The surface this antibody Fv covers belongs to a polymer-forming cytoskeletal protein from Alphaproteobacteria. Its strands place nonpolar valine and isoleucine side chains among glutamates, while the adjoining loops and a stretch near the C-terminus offer charged groups and backbone for hydrogen bonding.

Target: MATSETGKKLVVGKDICLSGEITACDTLVVEGQVEASLQGSRVFEVAECGDFKGNVEIEIAEIRGRFEGELVANSRLIIRRSGIATGNIRYRELEIEQGGRISGSVEVLPETGEGSPKESTEGT

Starting Fv: VH: EVQLLESGGGLEQPGGSLRLSCVVSGFTFSPSYQNWVRQAPGKGLEWVAIIYVLSGVTYHADSVKGRFTISRDDSKNTLFLQMNNLRAEDTAVYYCTTEFYGRGGKRTVFWGQGTLVTVSS VL: DIVMTQSPLSLPVSPGEPASISCRSTQSLLVLGLNFLDWYLQKPGQSPQLLIYLGSYRASGVPDRFSGSGSGTYFTLKISRVEAEDFGVYYCVQTLHSEQTFGQGTKLEIK

Predicted complex (target, then binder):
């Protein structure tokens, strides 16, 4: 009988199919087939043979296989030569190798804060 | 300019409760996540809790799990820490933190000035 | 869980001299070419301020006399020439897990 611990790494190995909701996971490595939601996490990797469909909120993502769905990469999204990312893709920094593909709604995340009321404009 | 203002600290008895607030001002986009970090008198920094703003997912340190709850009011861009069943070892200055991505994607982290929580008989 | 260990815990140094502080983790913080390790300075009576993020990147407004290096489980913060405003307590923190952990701190103090 296996128990999982908060903040641990999950590897979904080749030939494994998993569907559902993944919680309390800081690092997910997909070598098999996954349809899930992964939110509030640090590292997301889709291996060349991996296939992920769903929603991901992450700091850094590397796509070598296939991703479809919603992806928010708060620091960096890396698309390797064999990687395909499709859907609603948002990132702060993008690294894409020749041969990598990204399509759908693709946006750069905005600056989080710069606003400052520099001047009082009472008369205006 | 981004500013963080903590409030809600004070003196409490063991077993009591306090609610800390952190108001973030600056009118661009919400941060990706926010933290509470505490520092007992004369000691180092200890992470307490994190909230991921988009999803609402939270994590808490083992030392406070089940007693403290981090939360947000997104409409007021305000971070909270509900502190229940307080213990003497919870005595510390509590800081809120917010990451900040400015022009060119250059990162920093803002810390509030801290609010003191004292738990004693 | 990831334990962060700093060395030394106290570092006396004269202004103008270099300083070097190390931080060791119980597991690798290197993922996809990035090290999930930040450095902070807390000056006396002040809140901590970020110096270095992801192992080696300087935060906004941090002078280039501060540099971070190392990878995996061993990291170094260097100050090429210590200035008067650099005295205080330096902390490393791992951010690979949502449940973050700080080192115990290194006090940089006037020799």
């Amino acid at each position: 009988m296996a128990t999982s611990e908060t903040g641990k790494k999950l590897v979904v190995g080749k030939d494994i199919c998993l569907s559902g909701e993944i919680t309390a996971c800081d690092t997910l490595v997909v070598e098999g087939q996954v349809e899930a939601s992964l939110q509030g996490s640090r590292v997301f990797e889709v291996a060349e043979c991996g296939d992920f469909k769903g929603n991901v909120e992450i700091e850094i993502a590397e796509i070598r296989g296939r991703f479809e769905g919603e992806l928010v990469a708060n620091s960096r999204l890396i698309i390797r030569r064999s990687g395909i990312a499709t859907g609603n893709i948002r990132y702060r920094e993008l690294e894409i190798e020749q041969g990598g593909r990204i399509s759908g709604s693709v946006e750069v995340l905005p600056e989080t804060g710069e606003g400052s009321p520099k001047e009082s404009t009472e008369g205006t | 300019e981004v500013q963080l203002l903590e409030s809600g600290g004070g003196l409490e008895q063991p077993g009591g409760s306090l609610r800390l607030s952190c108001v973030v001002s600056g009118f661009t986009f919400s941060p990706s996540y926010q933290n509470w970090v505490r520092q007992a008198p004369g000691k180092g920094l200890e992470w307490v809790a994190i909230i991921y703003v988009l999803s609402g997912v939270t994590y808490h340190a083992d030392s406070v799990k089940g007693r403290f709850t981090i939360s947000r009011d997104d409409s007021k861009n305000t971070l909270f820490l509900q502190m229940n069943n307080l213990r003497a070892e919870d005595t510390a200055v509590y800081y809120c933190t917010t990451e900040f991505y400015g022009r060119g994607g250059k990162r920093t982290v803002f810390w509030g000035q801290g609010t003191l929580v004292t738990v004693s008989s | 869980d990831i334990v962060m260990t700093q060395s030394p815990l106290s570092l006396p140094v004269s202004p103008g001299e270099p300083a070097s502080i190390s931080c060791r983790s119980t597991q690798s913080l290197l993922v996809l070419g990035l090290n999930f390790l930040d450095w902070y300075l807390q000056k006396p009576g002040q809140s901590p301020q970020l110096l270095i993020y992801l192992g080696s990147y300087r935060a906004s407004g941090v002078p280039d006399r501060f540099s971070g290096s190392g990878s995996g489980t061993y990291f170094t913060l260097k100050i090429s020439r210590v200035e008067a405003e650099d005295f205080g307590v330096y902390y490393c923190v791992q951010t690979l897990h949502s449940e973050q952990t700080f080192g115990q701190g290194t006090k940089l103090e006037i020799k």

All structures and outcomes here are computed predictions, not measurements, and real binding may differ. Residues are numbered sequentially along each chain, without an antibody numbering scheme.

At the start, CDR-H2 lies over target Q39, G40, R42 and E57, CDR-L1 covers target V43 and I60, and CDR-L3 hydrogen-bonds to target D26. CDR-H1 and CDR-H3 meet the stretch around target T112. Each variant is built on, and compared with, the best design so far, called the incumbent.

The first variant is heavy-chain F27L/L54H/Y101R. F27 has no steady partner and L54 only grazes the target, but Y101 rests on target R92 and T112 and pairs with the T112 backbone. Predicted affinity falls, and the starting design stays. H54 meets target E57, while R101 forms a salt bridge with target E59 and the pose shifts. R101 also sits near the positive target R92, so repulsion may offset the new attraction.

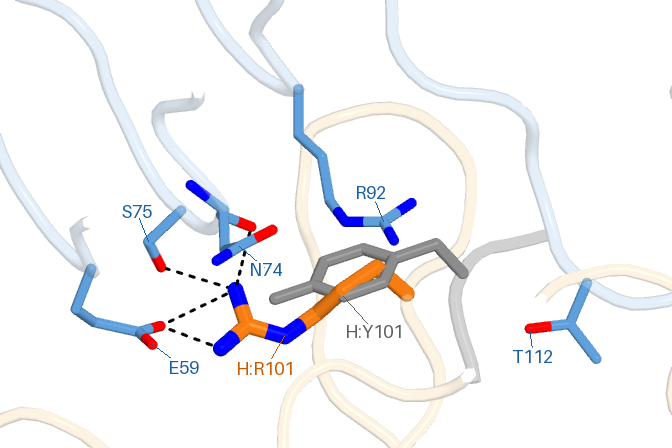
Heavy-chain Y101R, with the old side chain gray, the new one orange, and target E59, N74, R92 and T112 blue. Throughout, dashed lines are the polar contacts of just the one model drawn; the text goes by what most predictions agree on, which may be fewer bonds.

In heavy-chain Y33T/Y52F/E99W, Y52 is the residue most engaged beforehand, lying against target G40 and E57 and hydrogen-bonding to target R42; Y33 and E99 make only glancing contact. The predicted effect is strongly negative, and the variant is dropped. F52 keeps only target G40, and T33 and W99 find no steady partner. Losing the hydroxyl that bonded to R42 may contribute, though it is not tested alone.

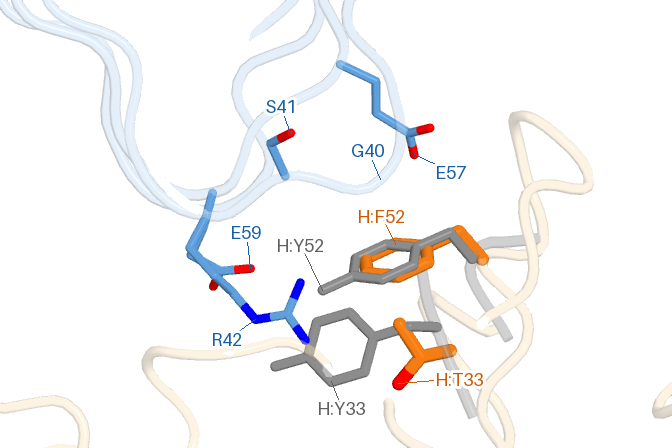
Heavy-chain Y52F and Y33T with target G40, R42, E57 and E59.

Heavy-chain G102Y puts a ring on a CDR-H3 glycine that brushes target E111. Predicted affinity is essentially unchanged, so glycine stays. The tyrosine merely skims target E111 and E114, suggesting that little of its added surface is buried.

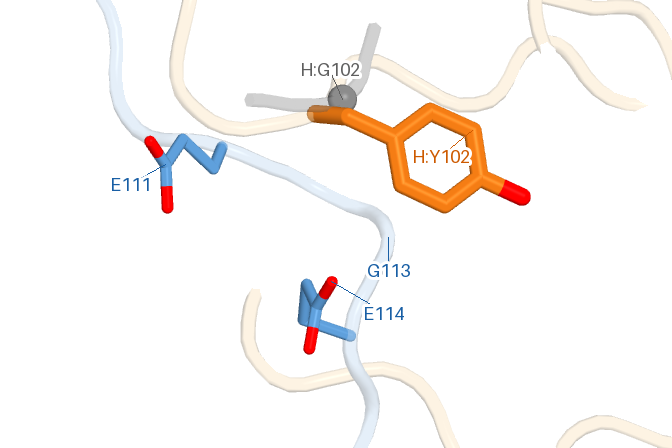
Heavy-chain G102Y with target E111, G113 and E114.

Next, heavy-chain Y33N/F100Y comes with light-chain S98N. Y33 lightly touches target R42 and E59, F100 lies on target G113 and E114, and S98 hydrogen-bonds to target D26. This variant is predicted to bind far worse and is set aside. N98 keeps the D26 bonds and adds one to the target G40 backbone, and Y100 moves onto target T112, but heavy-chain F29 loses target P110 and T112. That disturbance, or removal of the Y33 ring, may outweigh the added bond.

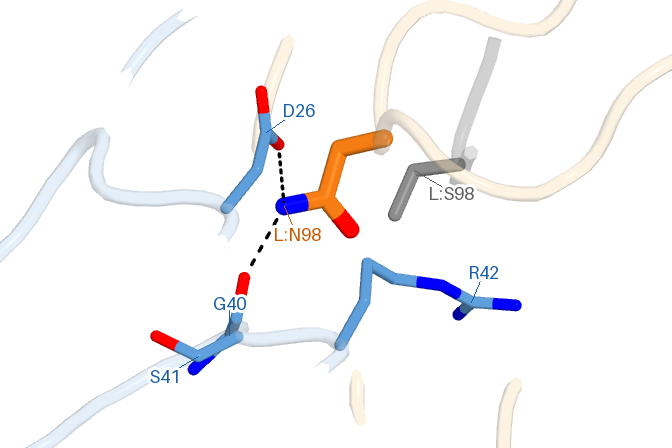
Light-chain S98N with target D26, G40, S41 and R42.

Heavy-chain Y101L replaces only the tyrosine resting on target R92 and T112. Predicted affinity rises, making this the incumbent. In a shifted pose, L101 contacts target N74 and bonds through its backbone to target R92 and T112. Heavy-chain Y33 and G104 gain hydrogen bonds to target E59 and E93 respectively, although heavy-chain F29 and S32 lose theirs. The benefit may come from this resettling more than from leucine itself.

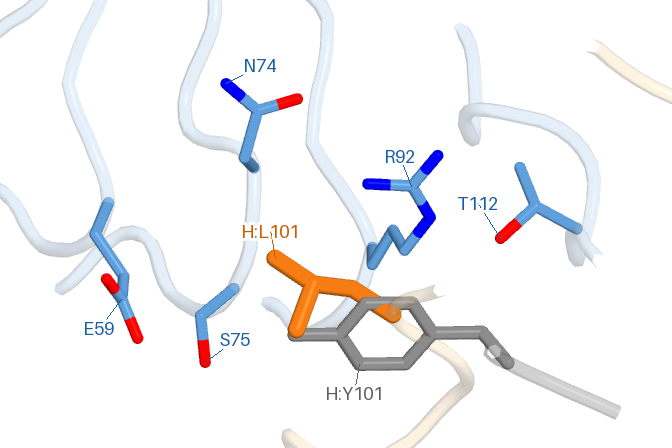
Heavy-chain Y101L with target E59, N74, R92 and T112.

Heavy-chain S32H/Y33N/L54I alters a serine at the edge of target R92, the tyrosine now bonded to target E59, and a leucine against target E57 and V72. The combination is computed to be highly unfavorable and is discarded. No reliable pose emerges, so there are no new contacts to explain the result.

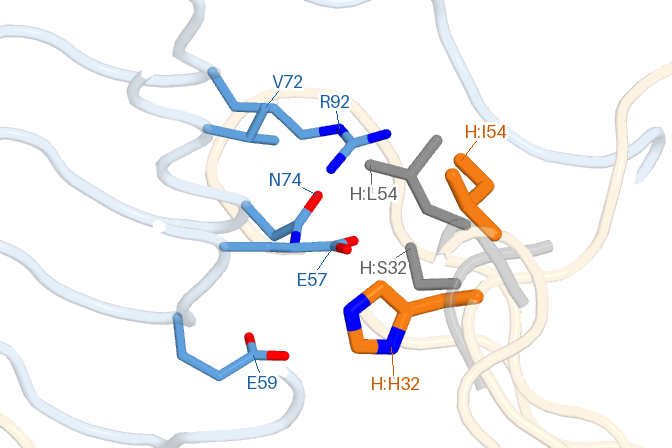
Heavy-chain S32H and L54I with target E57, V72, N74 and R92.

Heavy-chain L54I alone moves the branch point of the side chain touching target E57 and V72. The predicted effect is neutral, and leucine is retained. I54 sits more loosely, while heavy-chain Y52 gains contact with target S41 and E57. By inference, the previous drop owed more to S32H, Y33N or the combination.

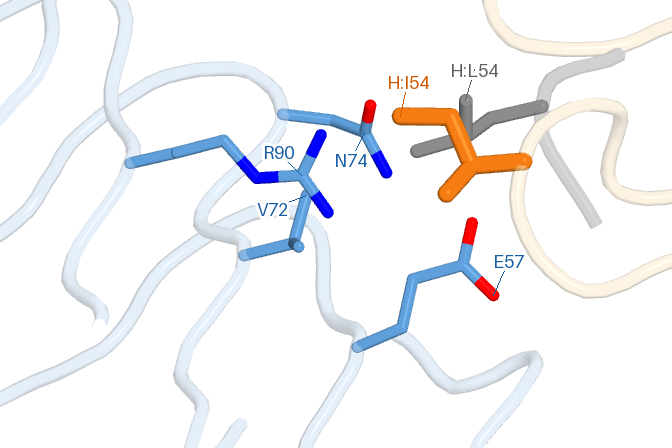
Heavy-chain L54I with target E57, V72, N74 and R90.

Another variant joins heavy-chain Y52I/G102F to light-chain S28R. Y52 covers target G40 and bonds to target R42, G102 grazes target R92 and E111, and S28 has no steady contact. These changes are expected to reduce affinity greatly and are not kept. The Fv cannot be placed with confidence. Losing Y52 is a plausible cause, since a ring at position 102 was tolerated earlier, albeit in a different pose.

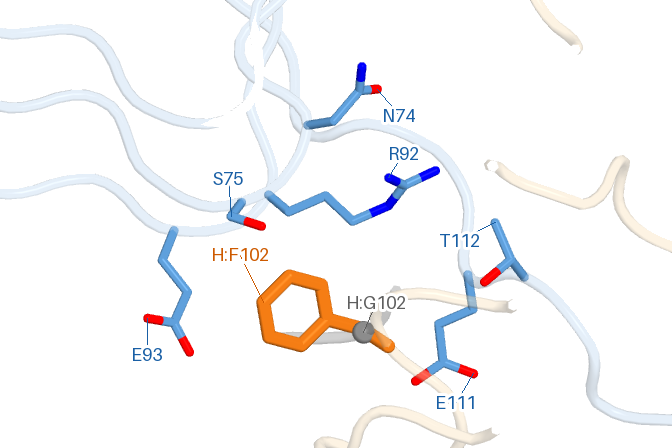
Heavy-chain G102F with target N74, R92, E93 and E111.

Heavy-chain L54I is now paired with light-chain V31A/H97Q. Beforehand, L54 touches target E57 and V72, V31 touches target V43, and H97 lies against target K8 and D26. The predicted effect is positive, and all three changes enter the incumbent. I54 contacts target V72 and L109, A31 still reaches V43, and Q97 keeps K8 while hydrogen-bonding to the target G7 backbone, a role that suits a flexible amide. Heavy-chain S32 also gains a bond to target R92. Because L54I alone was neutral, the light-chain changes probably contribute, by themselves or together with it.

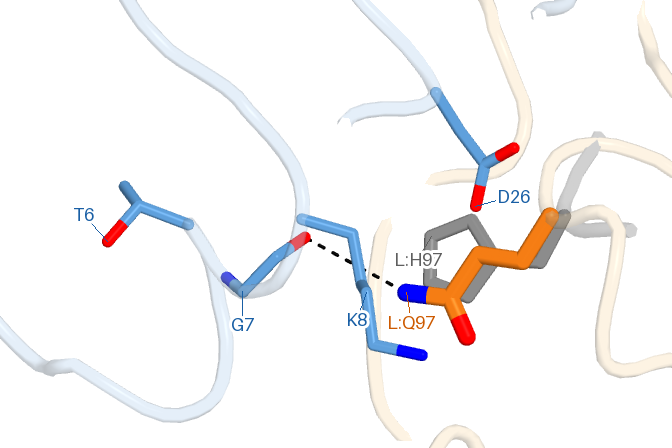
Light-chain H97Q with target T6, G7, K8 and D26.

Heavy-chain Y59E/F100V with light-chain F36I replaces three aromatic residues. Y59 lies on target A24 and G40 and bonds to the G40 backbone, F100 meets target T112, and F36 meets target V43. Predicted affinity falls steeply, and the incumbent stands. Without a trustworthy pose, any reason is conjecture, but smaller side chains could leave gaps, and glutamate is a poor substitute for a ring that donates a hydrogen bond.

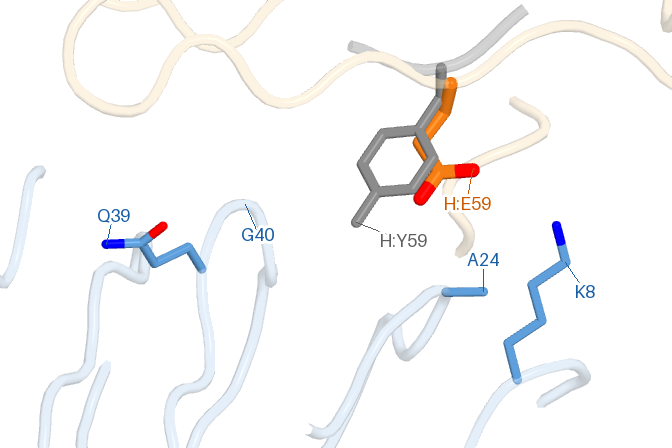
Heavy-chain Y59E with target K8, A24, Q39 and G40.

Heavy-chain F100Y adds a hydroxyl to the ring beside target T112. It is predicted to bind about equally well and is not adopted. Y100 touches target T112 and G113, while light-chain Q97 loses its bond to target G7. The hydroxyl finds no bonding partner on the target, which may be why it adds little.

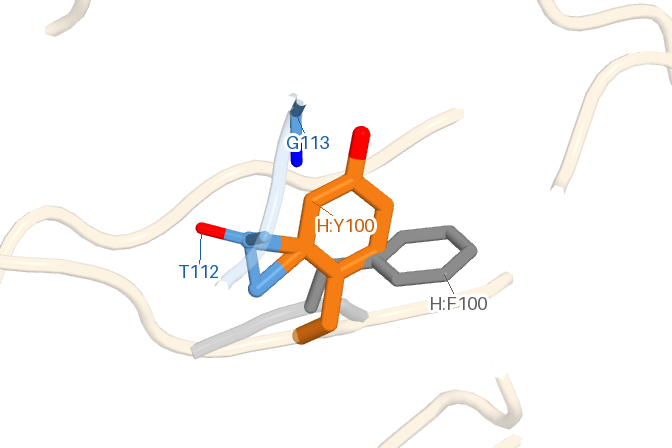
Heavy-chain F100Y with target T112 and G113.

Heavy-chain F27W enlarges a CDR-H1 ring that skims target G113 and G115. Predicted affinity holds level, and phenylalanine stays. W27 only brushes target G115, S116 and E119, and light-chain Q27 gains a bond to the target G7 backbone. This stretch seems to offer no pocket for a larger ring.

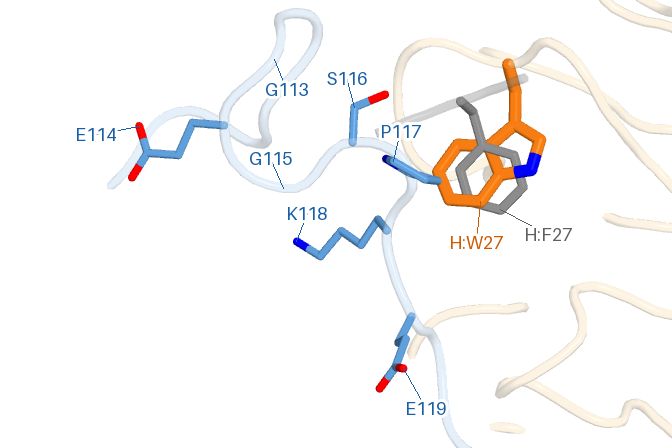
Heavy-chain F27W with target G113, G115, S116 and E119.

Heavy-chain F29I/Y33N/Y52W spans CDR-H1 and CDR-H2. F29 rests on target P110 and G113; Y33 contacts target R42, E59 and N74, bonding to E59; and Y52 covers target G40, S41 and E57, bonding to R42. The variant is computed to be very unfavorable and is rejected. I29 disengages and N33 scarcely reaches the target. W52 spreads across more surface but lacks the R42 bond, and heavy-chain E99 ends up near the like-charged target E59. Broader contact apparently cannot make up for these losses.

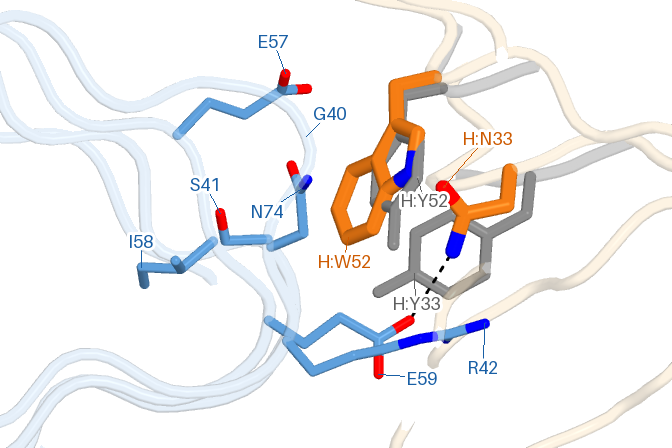
Heavy-chain Y52W and Y33N with target G40, R42, E57, E59 and N74.

Heavy-chain S30G/L101K is combined with light-chain L32M. S30 grazes target R92, L101 lies against target E59, N74 and S75, and L32 spans target V43, E45, I60 and E62. The set is expected to reduce affinity, so the incumbent remains. G30 brushes target T112, and M32 keeps the leucine's contacts and adds target A61. K101 forms a salt bridge with target E59 but lies against target R92, while heavy-chain E99 approaches E59. As with arginine, a positive charge may fit poorly between oppositely charged neighbors.

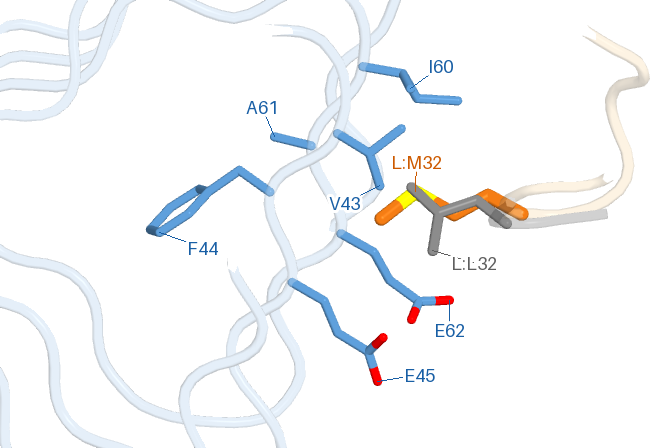
Light-chain L32M with target V43, E45, I60, A61 and E62.

Heavy-chain L101Y restores the original tyrosine where leucine contacts target E59, N74 and S75 and bonds through its backbone to target R92. The predicted effect is negligible, and leucine is kept. Y101 touches S75 and hydrogen-bonds to E59, while heavy-chain R107 loses both a salt bridge to target E59 and a like-charge approach to target R42. Tyrosine has different partners than at the start, so leucine's earlier advantage seems to have depended on context.

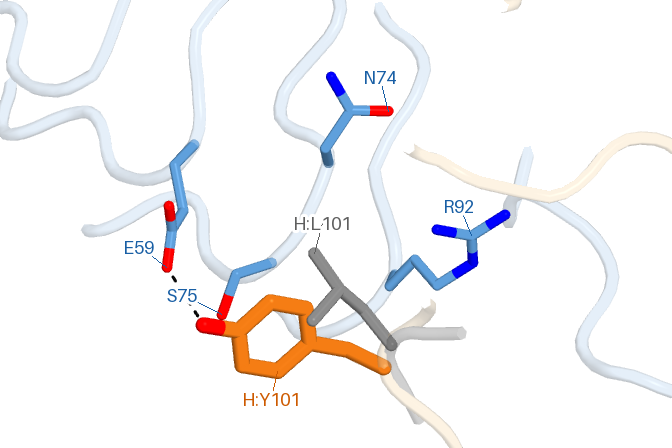
Heavy-chain L101Y with target E59, N74, S75 and R92.

In heavy-chain T28S/F100I/L101F, the outgoing T28 pairs with the backbone of target G113 and G115, F100 touches target T112, and L101 sits against target E59, N74 and S75. This variant is predicted to bind better and becomes the incumbent. F101 covers the same residues as leucine, S28 only grazes target E114, and I100 has no steady contact. The heavy-chain S30 backbone gains a bond to target R92. An uncharged ring may fill the site at 101 well, but no change is isolated and the contacts do not clearly explain the gain.

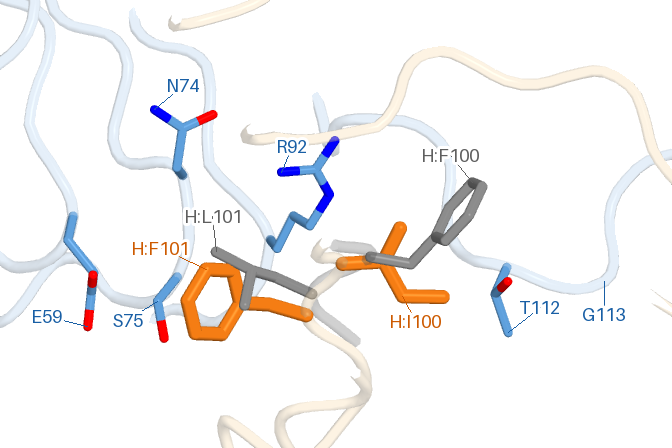
Heavy-chain L101F and F100I with target E59, N74, S75 and T112.

Heavy-chain Y33L/S55R/G105F changes the tyrosine bonded to target E59, a serine that touches target Q39 and bonds to target E57, and a glycine close to target S75 and E93. The predicted effect is strongly negative, and the incumbent is unchanged. L33 retains only target N74, R55 forms a salt bridge with target E70, and F105 reaches target I60 and R76. Meanwhile, heavy-chain S30 and Y52 and light-chain S98 lose hydrogen bonds, suggesting that the new contacts come at the expense of an established polar network.

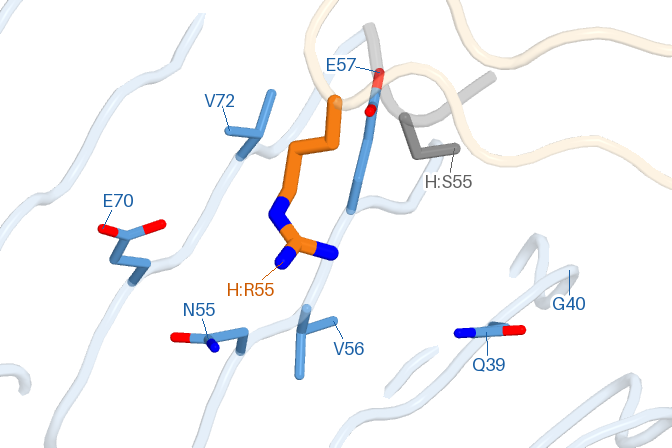
Heavy-chain S55R with target Q39, N55, E57, E70 and V72.

The best design overall carries heavy-chain T28S/L54I/F100I/Y101F and light-chain V31A/H97Q. It is predicted to bind far better than the start, with a confidently modelled interface.

Final Fv: VH: EVQLLESGGGLEQPGGSLRLSCVVSGFSFSPSYQNWVRQAPGKGLEWVAIIYVISGVTYHADSVKGRFTISRDDSKNTLFLQMNNLRAEDTAVYYCTTEIFGRGGKRTVFWGQGTLVTVSS VL: DIVMTQSPLSLPVSPGEPASISCRSTQSLLALGLNFLDWYLQKPGQSPQLLIYLGSYRASGVPDRFSGSGSGTYFTLKISRVEAEDFGVYYCVQTLQSEQTFGQGTKLEIK

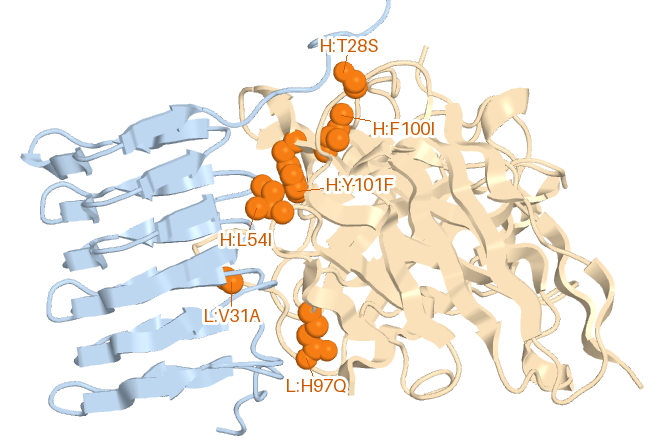
The final complex, with the target pale blue, the binder pale orange, and side chains that differ from the start as orange spheres.

Against this target, the predictions favor keeping tyrosines at heavy-chain 33, 52 and 59, where they combine packing with hydrogen bonds to target E59, R42 and the G40 backbone respectively. Every variant replacing one is predicted to bind far worse, though each also carries other changes. Around them, small heavy-chain residues supply further bonds: S30 and S32 to target R92, S55 to target E57, and G104 to target E93.

At heavy-chain 101, the predictions favor a sizeable uncharged side chain against target E59, N74 and S75. The best design uses phenylalanine, with leucine and tyrosine also accommodated. Heavy-chain 54 suits a branched nonpolar residue near target V72. The light chain covers the patch around target V43 and I60 with nonpolar A31, L32 and F36, while its polar Q97, S98 and E99 meet target G7, D26 and K8 respectively.

Extra bulk at heavy-chain 27, 100 or 102, facing the target's C-terminal stretch, brings no predicted gain. The combined changes argue for avoiding positive charge at heavy-chain 101, beside target R92, and for never giving up the tyrosines' hydrogen bonds merely to gain a larger contact or a new salt bridge.